The site on this GntR family DNA-binding transcriptional regulator posed a mixed chemical problem. A small hydrophobic patch on a helix lay among acidic and basic side chains, so a binder had to cover a greasy surface while accommodating charges of both signs.

Target sequence: MPALPDYFRISNAIIADVKQGRMKAGDKLPSIAELCDKYRVSPSTIRLVFVRLEALEVIDRYQGKGVFVTDPKTWLRKP

Starting nanobody (VHH): EVQLVESGGGVVQPGGSLRLSCAASGFTGTIKARYWYRQAAGIERELIASIDDNGETLYVDSVKGRFTISRDNSENTMYLQMNSLRAEDTGLYYCASRIRLRIGGVLVTRTYWGQGTLVTVSS

In silico complex, binder last:
């Protein structure tokens, strides 16, 4: 099987961190720059991560305040 | 009762084109982000394209240069133009939208999903 795209692997890793309690509801995600450094990927890749996580309601974005983890109980409503 | 309804799926030969549409209805509010996802048999849904309320687009690498997401805000409709289709593009295509609307007097933003339209690319 070909390697999964970086954005898919990274977003799944963040989802796992929240499910396992390493990140909690209300925690602030690292900045785009910090995530780029951590995962050694481009800003475009991190924007795709945020798009996927936002659509899945794993994170919320608050203008001027940052990006935050939501309550995992709300995630069970995938299509 | 928000509804997203996809249309435009069908059977097409490799190299062909299709245009998918997604109409959103059943709400008073603002669409903040629009997405297309697809799902091949036995695989998780994958994001393929997004467009935000500023018109800024993002595409996954597997569709860049071949697919174009667009929108018509006056009709709450989004589109996916798919060109140069390949067999691996076969799947069920879902639209999704993040919609800002009032629920019980509270302004919230939620993600809503369509039921999908089938695209089959075969010789």
């Amino acid at each position: 099987m070909p390697a999964l795209p970086d954005y898919f692997r990274i977003s799944n890793a963040i989802i796992a961190d929240v499910k396992q309690g390493r990140m909690k509801a209300g925690d602030k995600l690292p900045s785009i720059a910090e995530l780029c450094d951590k995962y050694r990927v481009s800003p475009s890749t991190i924007r795709l991560v945020f798009v996927r996580l936002e659509a899945l309601e794993v994170i919320d974005r608050y203008q001027g305040k940052g990006v935050f983890v939501t309550d995992p109980k709300t995630w069970l409503r995938k299509p | 009762e928000v509804q997203l309804v996809e249309s435009g799926g069908g059977v097409v030969q490799p190299g062909g084109s299709l245009r998918l549409s997604c109409a959103a209805s059943g709400f008073t509010g603002t669409i903040k982000a629009r997405y297309w996802y697809r799902q091949a048999a036995g695989i998780e849904r994958e994001l393929i394209a997004s467009i935000d309320d500023n018109g800024e687009t993002l595409y996954v690498d597997s569709v860049k240069g071949r697919f174009t997401i667009s929108r018509d805000n006056s009709e709450n409709t989004m589109y996916l133009q798919m060109n140069s289709l390949r067999a691996e593009d076969t799947g069920l295509y879902y639209c999704a939208s993040r919609i800002r609307l009032r629920i019980g007097g509270v302004l919230v933003t939620r993600t809503y999903w369509g039921q999908g339209t089938l695209v089959t690319v075969s010789s």

Nothing here was measured: every structure and outcome came from a model that predicts structures. Each mutant was built on the best design so far, called the reference, and compared with it. Residues are numbered sequentially along each chain, not by an antibody scheme, and all swaps were in the binder.

## Mutant 1: L58→E and V108→R

L58 in CDR2 rested against the target's R47 and L48, while V108 in CDR3 had no lasting contact. The calculation favored the pair of swaps, and this mutant became the reference.

E58 formed a salt bridge with target R47, and binder S50 settled against target V51. R108 found no partner. The new charge pair was the likelier cause, though neither swap was tested alone.

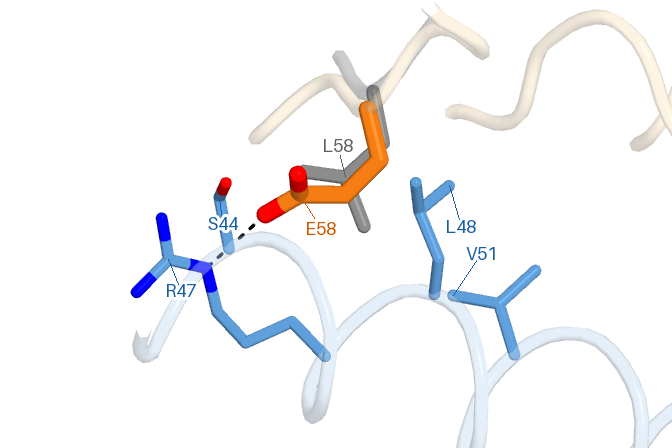
L58→E beside target S44, R47, L48 and V51, with the old side chain gray, the new one orange and target residues blue. The close-ups each come from a single predicted structure, whose polar contacts are dashed; the text counts only contacts that most of the models share.

## Mutant 2: D53→N

D53 in CDR2 had no stable contact with the target. Removing its charge left the modelled interaction about the same, and the reference stayed. N53 also lacked a partner, and added contacts from binder R45 and W113 to target P79 brought no evident benefit.

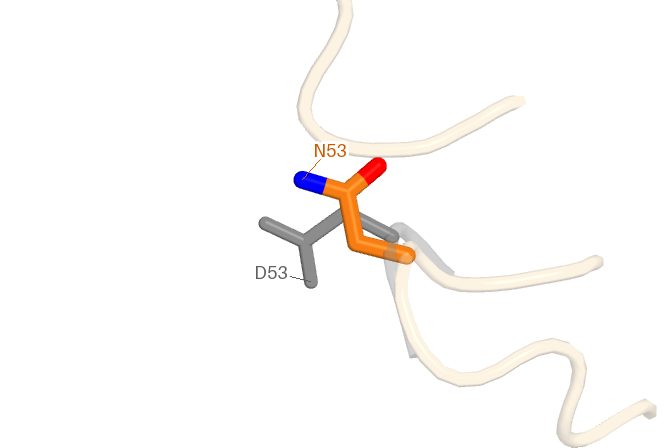
D53→N, with no target residue near enough to draw.

## Mutant 3: S50→I

The small CDR2 residue S50 lay against target V51. Isoleucine was strongly disfavored by the calculation. The model could no longer place the binder reliably, possibly because a branched side chain needed more room than was available.

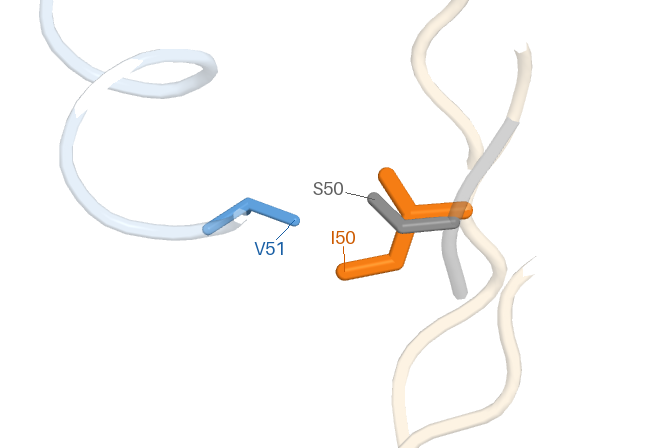
S50→I beside target V51.

## Mutant 4: Y35→W

Y35 in CDR1 covered the target's V51 and A55. With tryptophan, the modelled interaction got weaker. W35 kept both contacts and reached target E54, but binder R98 lost its hydrogen bond to the E54 backbone. The larger ring may have disturbed the fit of its neighbors.

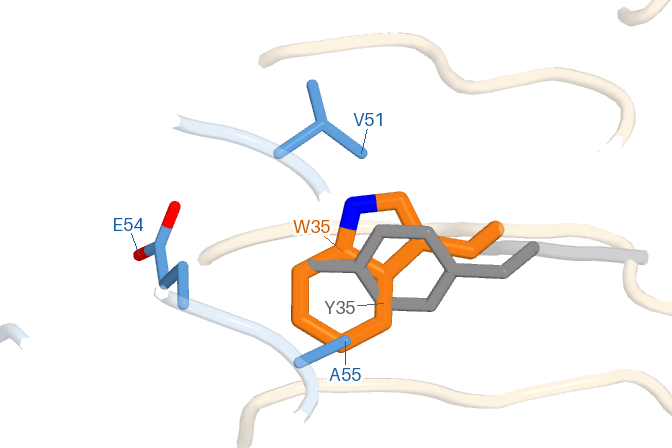
Y35→W with target V51, E54 and A55.

## Mutant 5: T111→M

T111 in CDR3 nestled against target A55 and E57, hydrogen-bonding to the backbone of A55 and, through its own backbone, to E57. The methionine mutant was expected to be a far weaker binder. No reliable complex emerged. Methionine is longer and has no hydroxyl, so it probably could not reproduce that close polar fit.

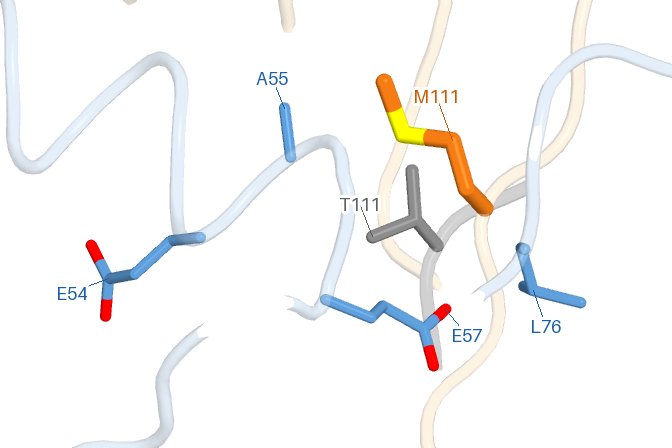
T111→M with target E54, A55, E57 and L76.

## Mutant 6: T111→H

The same threonine, bonded to target A55 and E57, was next swapped for histidine. The calculation heavily disfavored it, again leaving the binding arrangement uncertain. Histidine can form hydrogen bonds, which suggested that size and geometry mattered here as well as polarity.

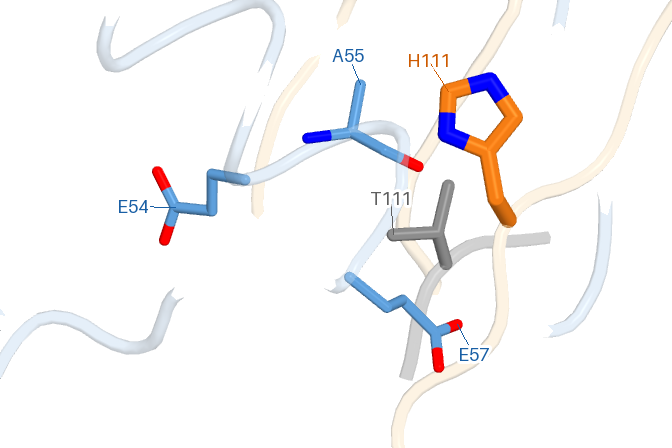
T111→H with target E54, A55 and E57.

## Mutant 7: T109→S

T109 in CDR3 only grazed target E57. Trimming it to serine made the modelled interaction stronger, and the swap joined the reference.

S109 brushed target E57 and D60. Binder R98 gained contact with E57 while losing its hydrogen bond to the target's E54 backbone. Dropping a methyl group may have let the loop settle, but the contacts gave no clear explanation.

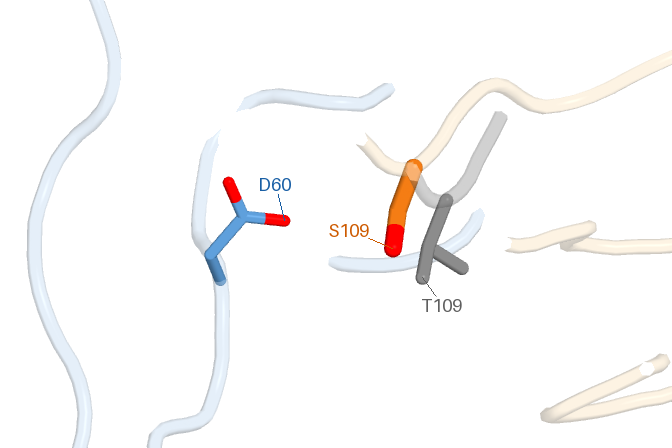
T109→S near target D60.

## Mutant 8: R98→K

R98 in CDR3 lay along target E54 and E57 and formed salt bridges with E57 and D60. Lysine weakened the modelled interaction greatly. K98 kept only the D60 bridge, so positive charge alone evidently did not make up for the lost contact around E54 and E57.

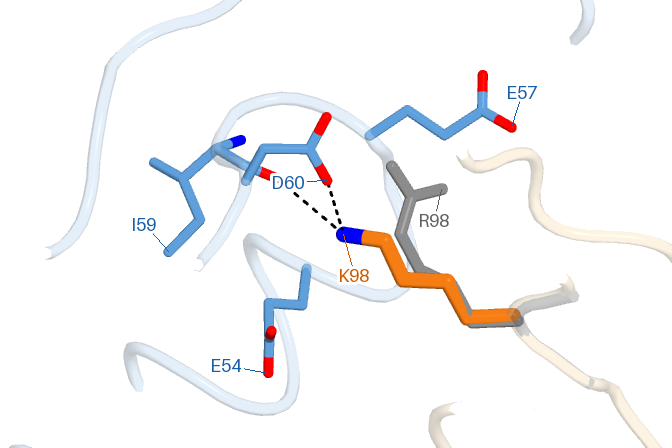
R98→K among target E54, E57, I59 and D60.

## Mutant 9: S50→V

S50, still touching target V51, was swapped for valine. The result was expected to bind much more weakly.

V50 kept that contact, but binder Y37 parted from target A55, and binder R98 and R110 each lost an interaction with target E57. Contacts grew instead around target Y7, S44 and L48, as though the extra bulk had tilted the binder.

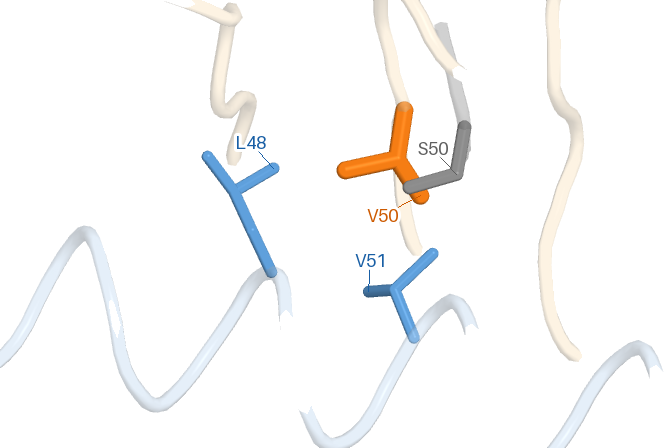
S50→V beside target L48 and V51.

## Mutant 10: S50→Y and R100→D

S50 sat against target V51, and R100 in CDR3 skimmed target R61. Together, the swaps were strongly disfavored by the calculation.

Y50 still met V51, D100 had no steady partner, and binder Y37 again left target A55. Crowding at position 50 would fit the earlier mutants, although the charge reversal could also have contributed.

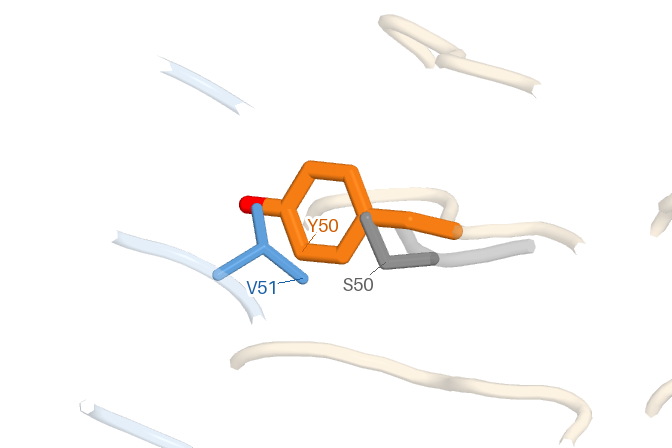
S50→Y beside target V51.

## Mutant 11: S50→G and Y59→G

Glycine replaced two CDR2 residues: S50, against target V51, and Y59, at the edge of target L48. Predicted binding was essentially unchanged, so the reference was retained.

Both glycines made only glancing contact, while new hydrogen bonds joined binder Y35 to target E54 and binder E58 to target S44. Position 50 seemed to tolerate shrinking, though the two swaps might have offset each other.

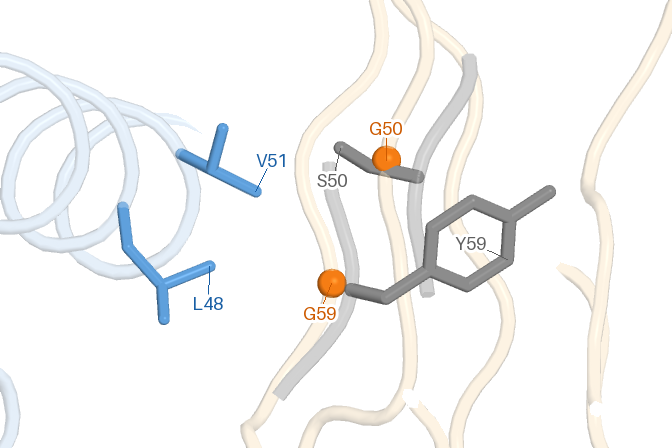
S50→G and Y59→G with target L48 and V51.

## Mutant 12: Y59→N and R98→K

Y59 lightly touched target L48, whereas R98 engaged target E54, E57 and D60. The modelled interaction became far weaker.

N59 remained peripheral. K98 bridged to D60 and hydrogen-bonded to the target's I59 backbone, but again lost E54 and E57. Lysine was the likely culprit, given its effect alone.

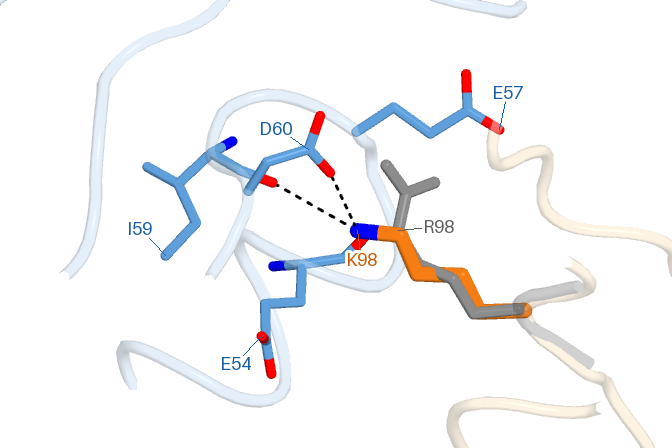
R98→K in the double mutant, with target E54, E57, I59 and D60.

## Mutant 13: R108→I

R108 in CDR3 had no persistent partner on the target. The calculation was indifferent to isoleucine, and arginine stayed. I108 made no steady contact either, supporting the idea that E58 had driven the first mutant's gain.

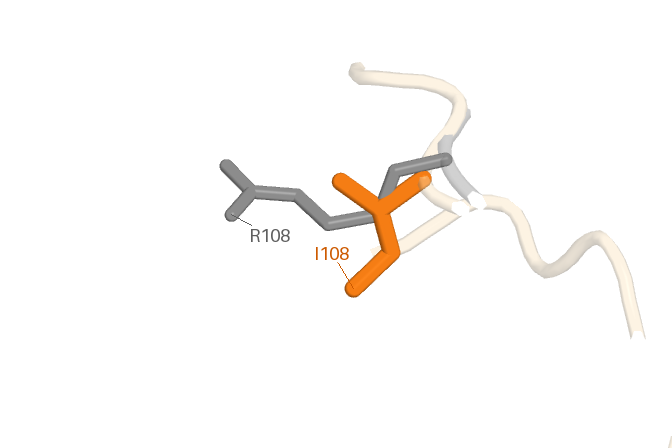
R108→I, with no target residue close enough to show.

## Mutant 14: Y35→H

Y35, over target V51 and A55, was exchanged for a smaller, more polar ring. This mutant was expected to be a weaker binder.

H35 reached both residues, but binder Y37 lost target A55, and binder R98 no longer lay against target E57. With both tryptophan and histidine disfavored, tyrosine appeared to suit the space best.

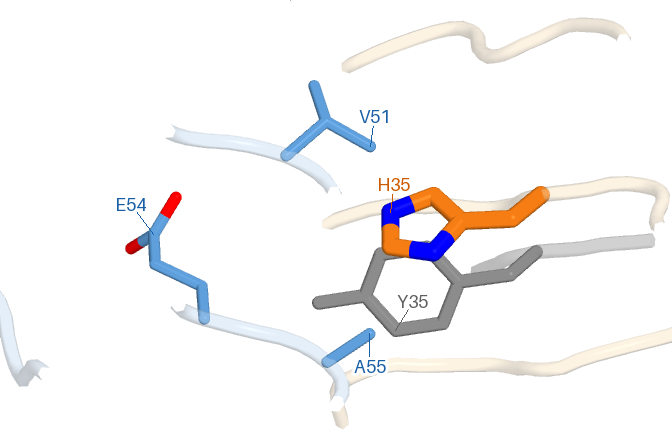
Y35→H with target V51, E54 and A55.

## Mutant 15: R98→N

R98, in contact with target E54, E57 and D60, was swapped for short, neutral asparagine. The modelled interaction got stronger, making this the new reference.

N98 touched only E54. Binder R100 now formed a salt bridge with D60 and binder Y35 hydrogen-bonded to E54, although binder R110 lost its bridge to E57. Asparagine may have preserved the E54 contact while freeing D60 for R100, whereas lysine had abandoned E54 and still occupied D60.

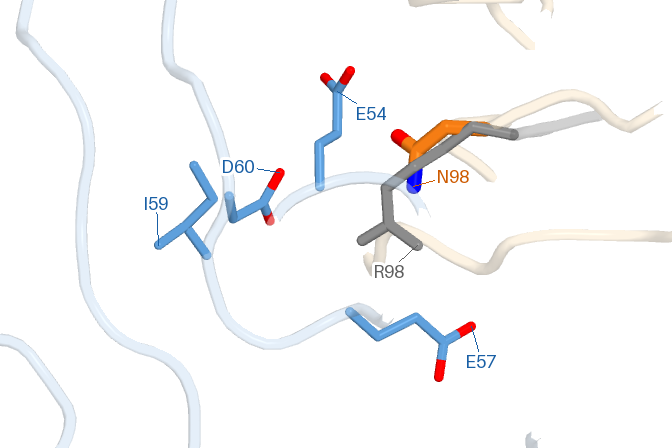
R98→N among target E54, E57, I59 and D60.

## Mutant 16: D53→N

D53, still without a steady target contact, was again swapped for asparagine. Expected binding hardly moved, and the swap was not kept. N53 gained no partner, suggesting that this charge mattered little.

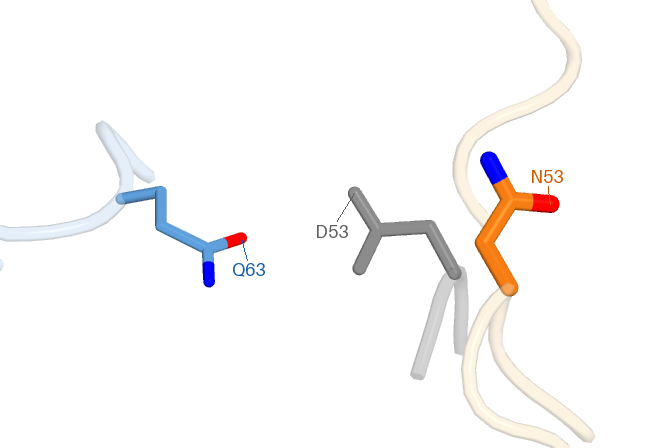
D53→N near target Q63.

## What the predictions favor

The best design was mutant 15, carrying L58→E, R98→N, V108→R and T109→S. It was expected to be a far stronger binder than the start, although its interface was predicted with only moderate confidence.

Final sequence: EVQLVESGGGVVQPGGSLRLSCAASGFTGTIKARYWYRQAAGIERELIASIDDNGETEYVDSVKGRFTISRDNSENTMYLQMNSLRAEDTGLYYCASNIRLRIGGVLRSRTYWGQGTLVTVSS

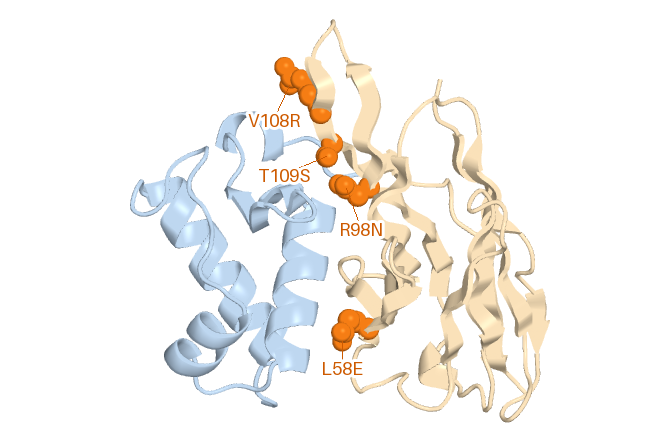
The final complex, with the target pale blue, the binder pale orange and side chains changed from the start as orange spheres.

Over the target's hydrophobic V51 and A55, the predictions favor tyrosine at binder position 35 and a small residue at 50, with framework Y37 and L47 alongside. They favor threonine at 111, where it can hydrogen-bond to the target backbone.

Around that center, the preferred design pairs binder E58 with target R47, and binder K32 and R100 with target D60, though none of these was tested alone. Serine suits position 109, near D60, and asparagine suits 98, against target E54. Binder positions 53 and 108 appear to matter little. The predictions argue against added bulk at 50, methionine or histidine at 111, tryptophan or histidine at 35, and lysine at 98, however natural a positive charge may look beside an acidic patch.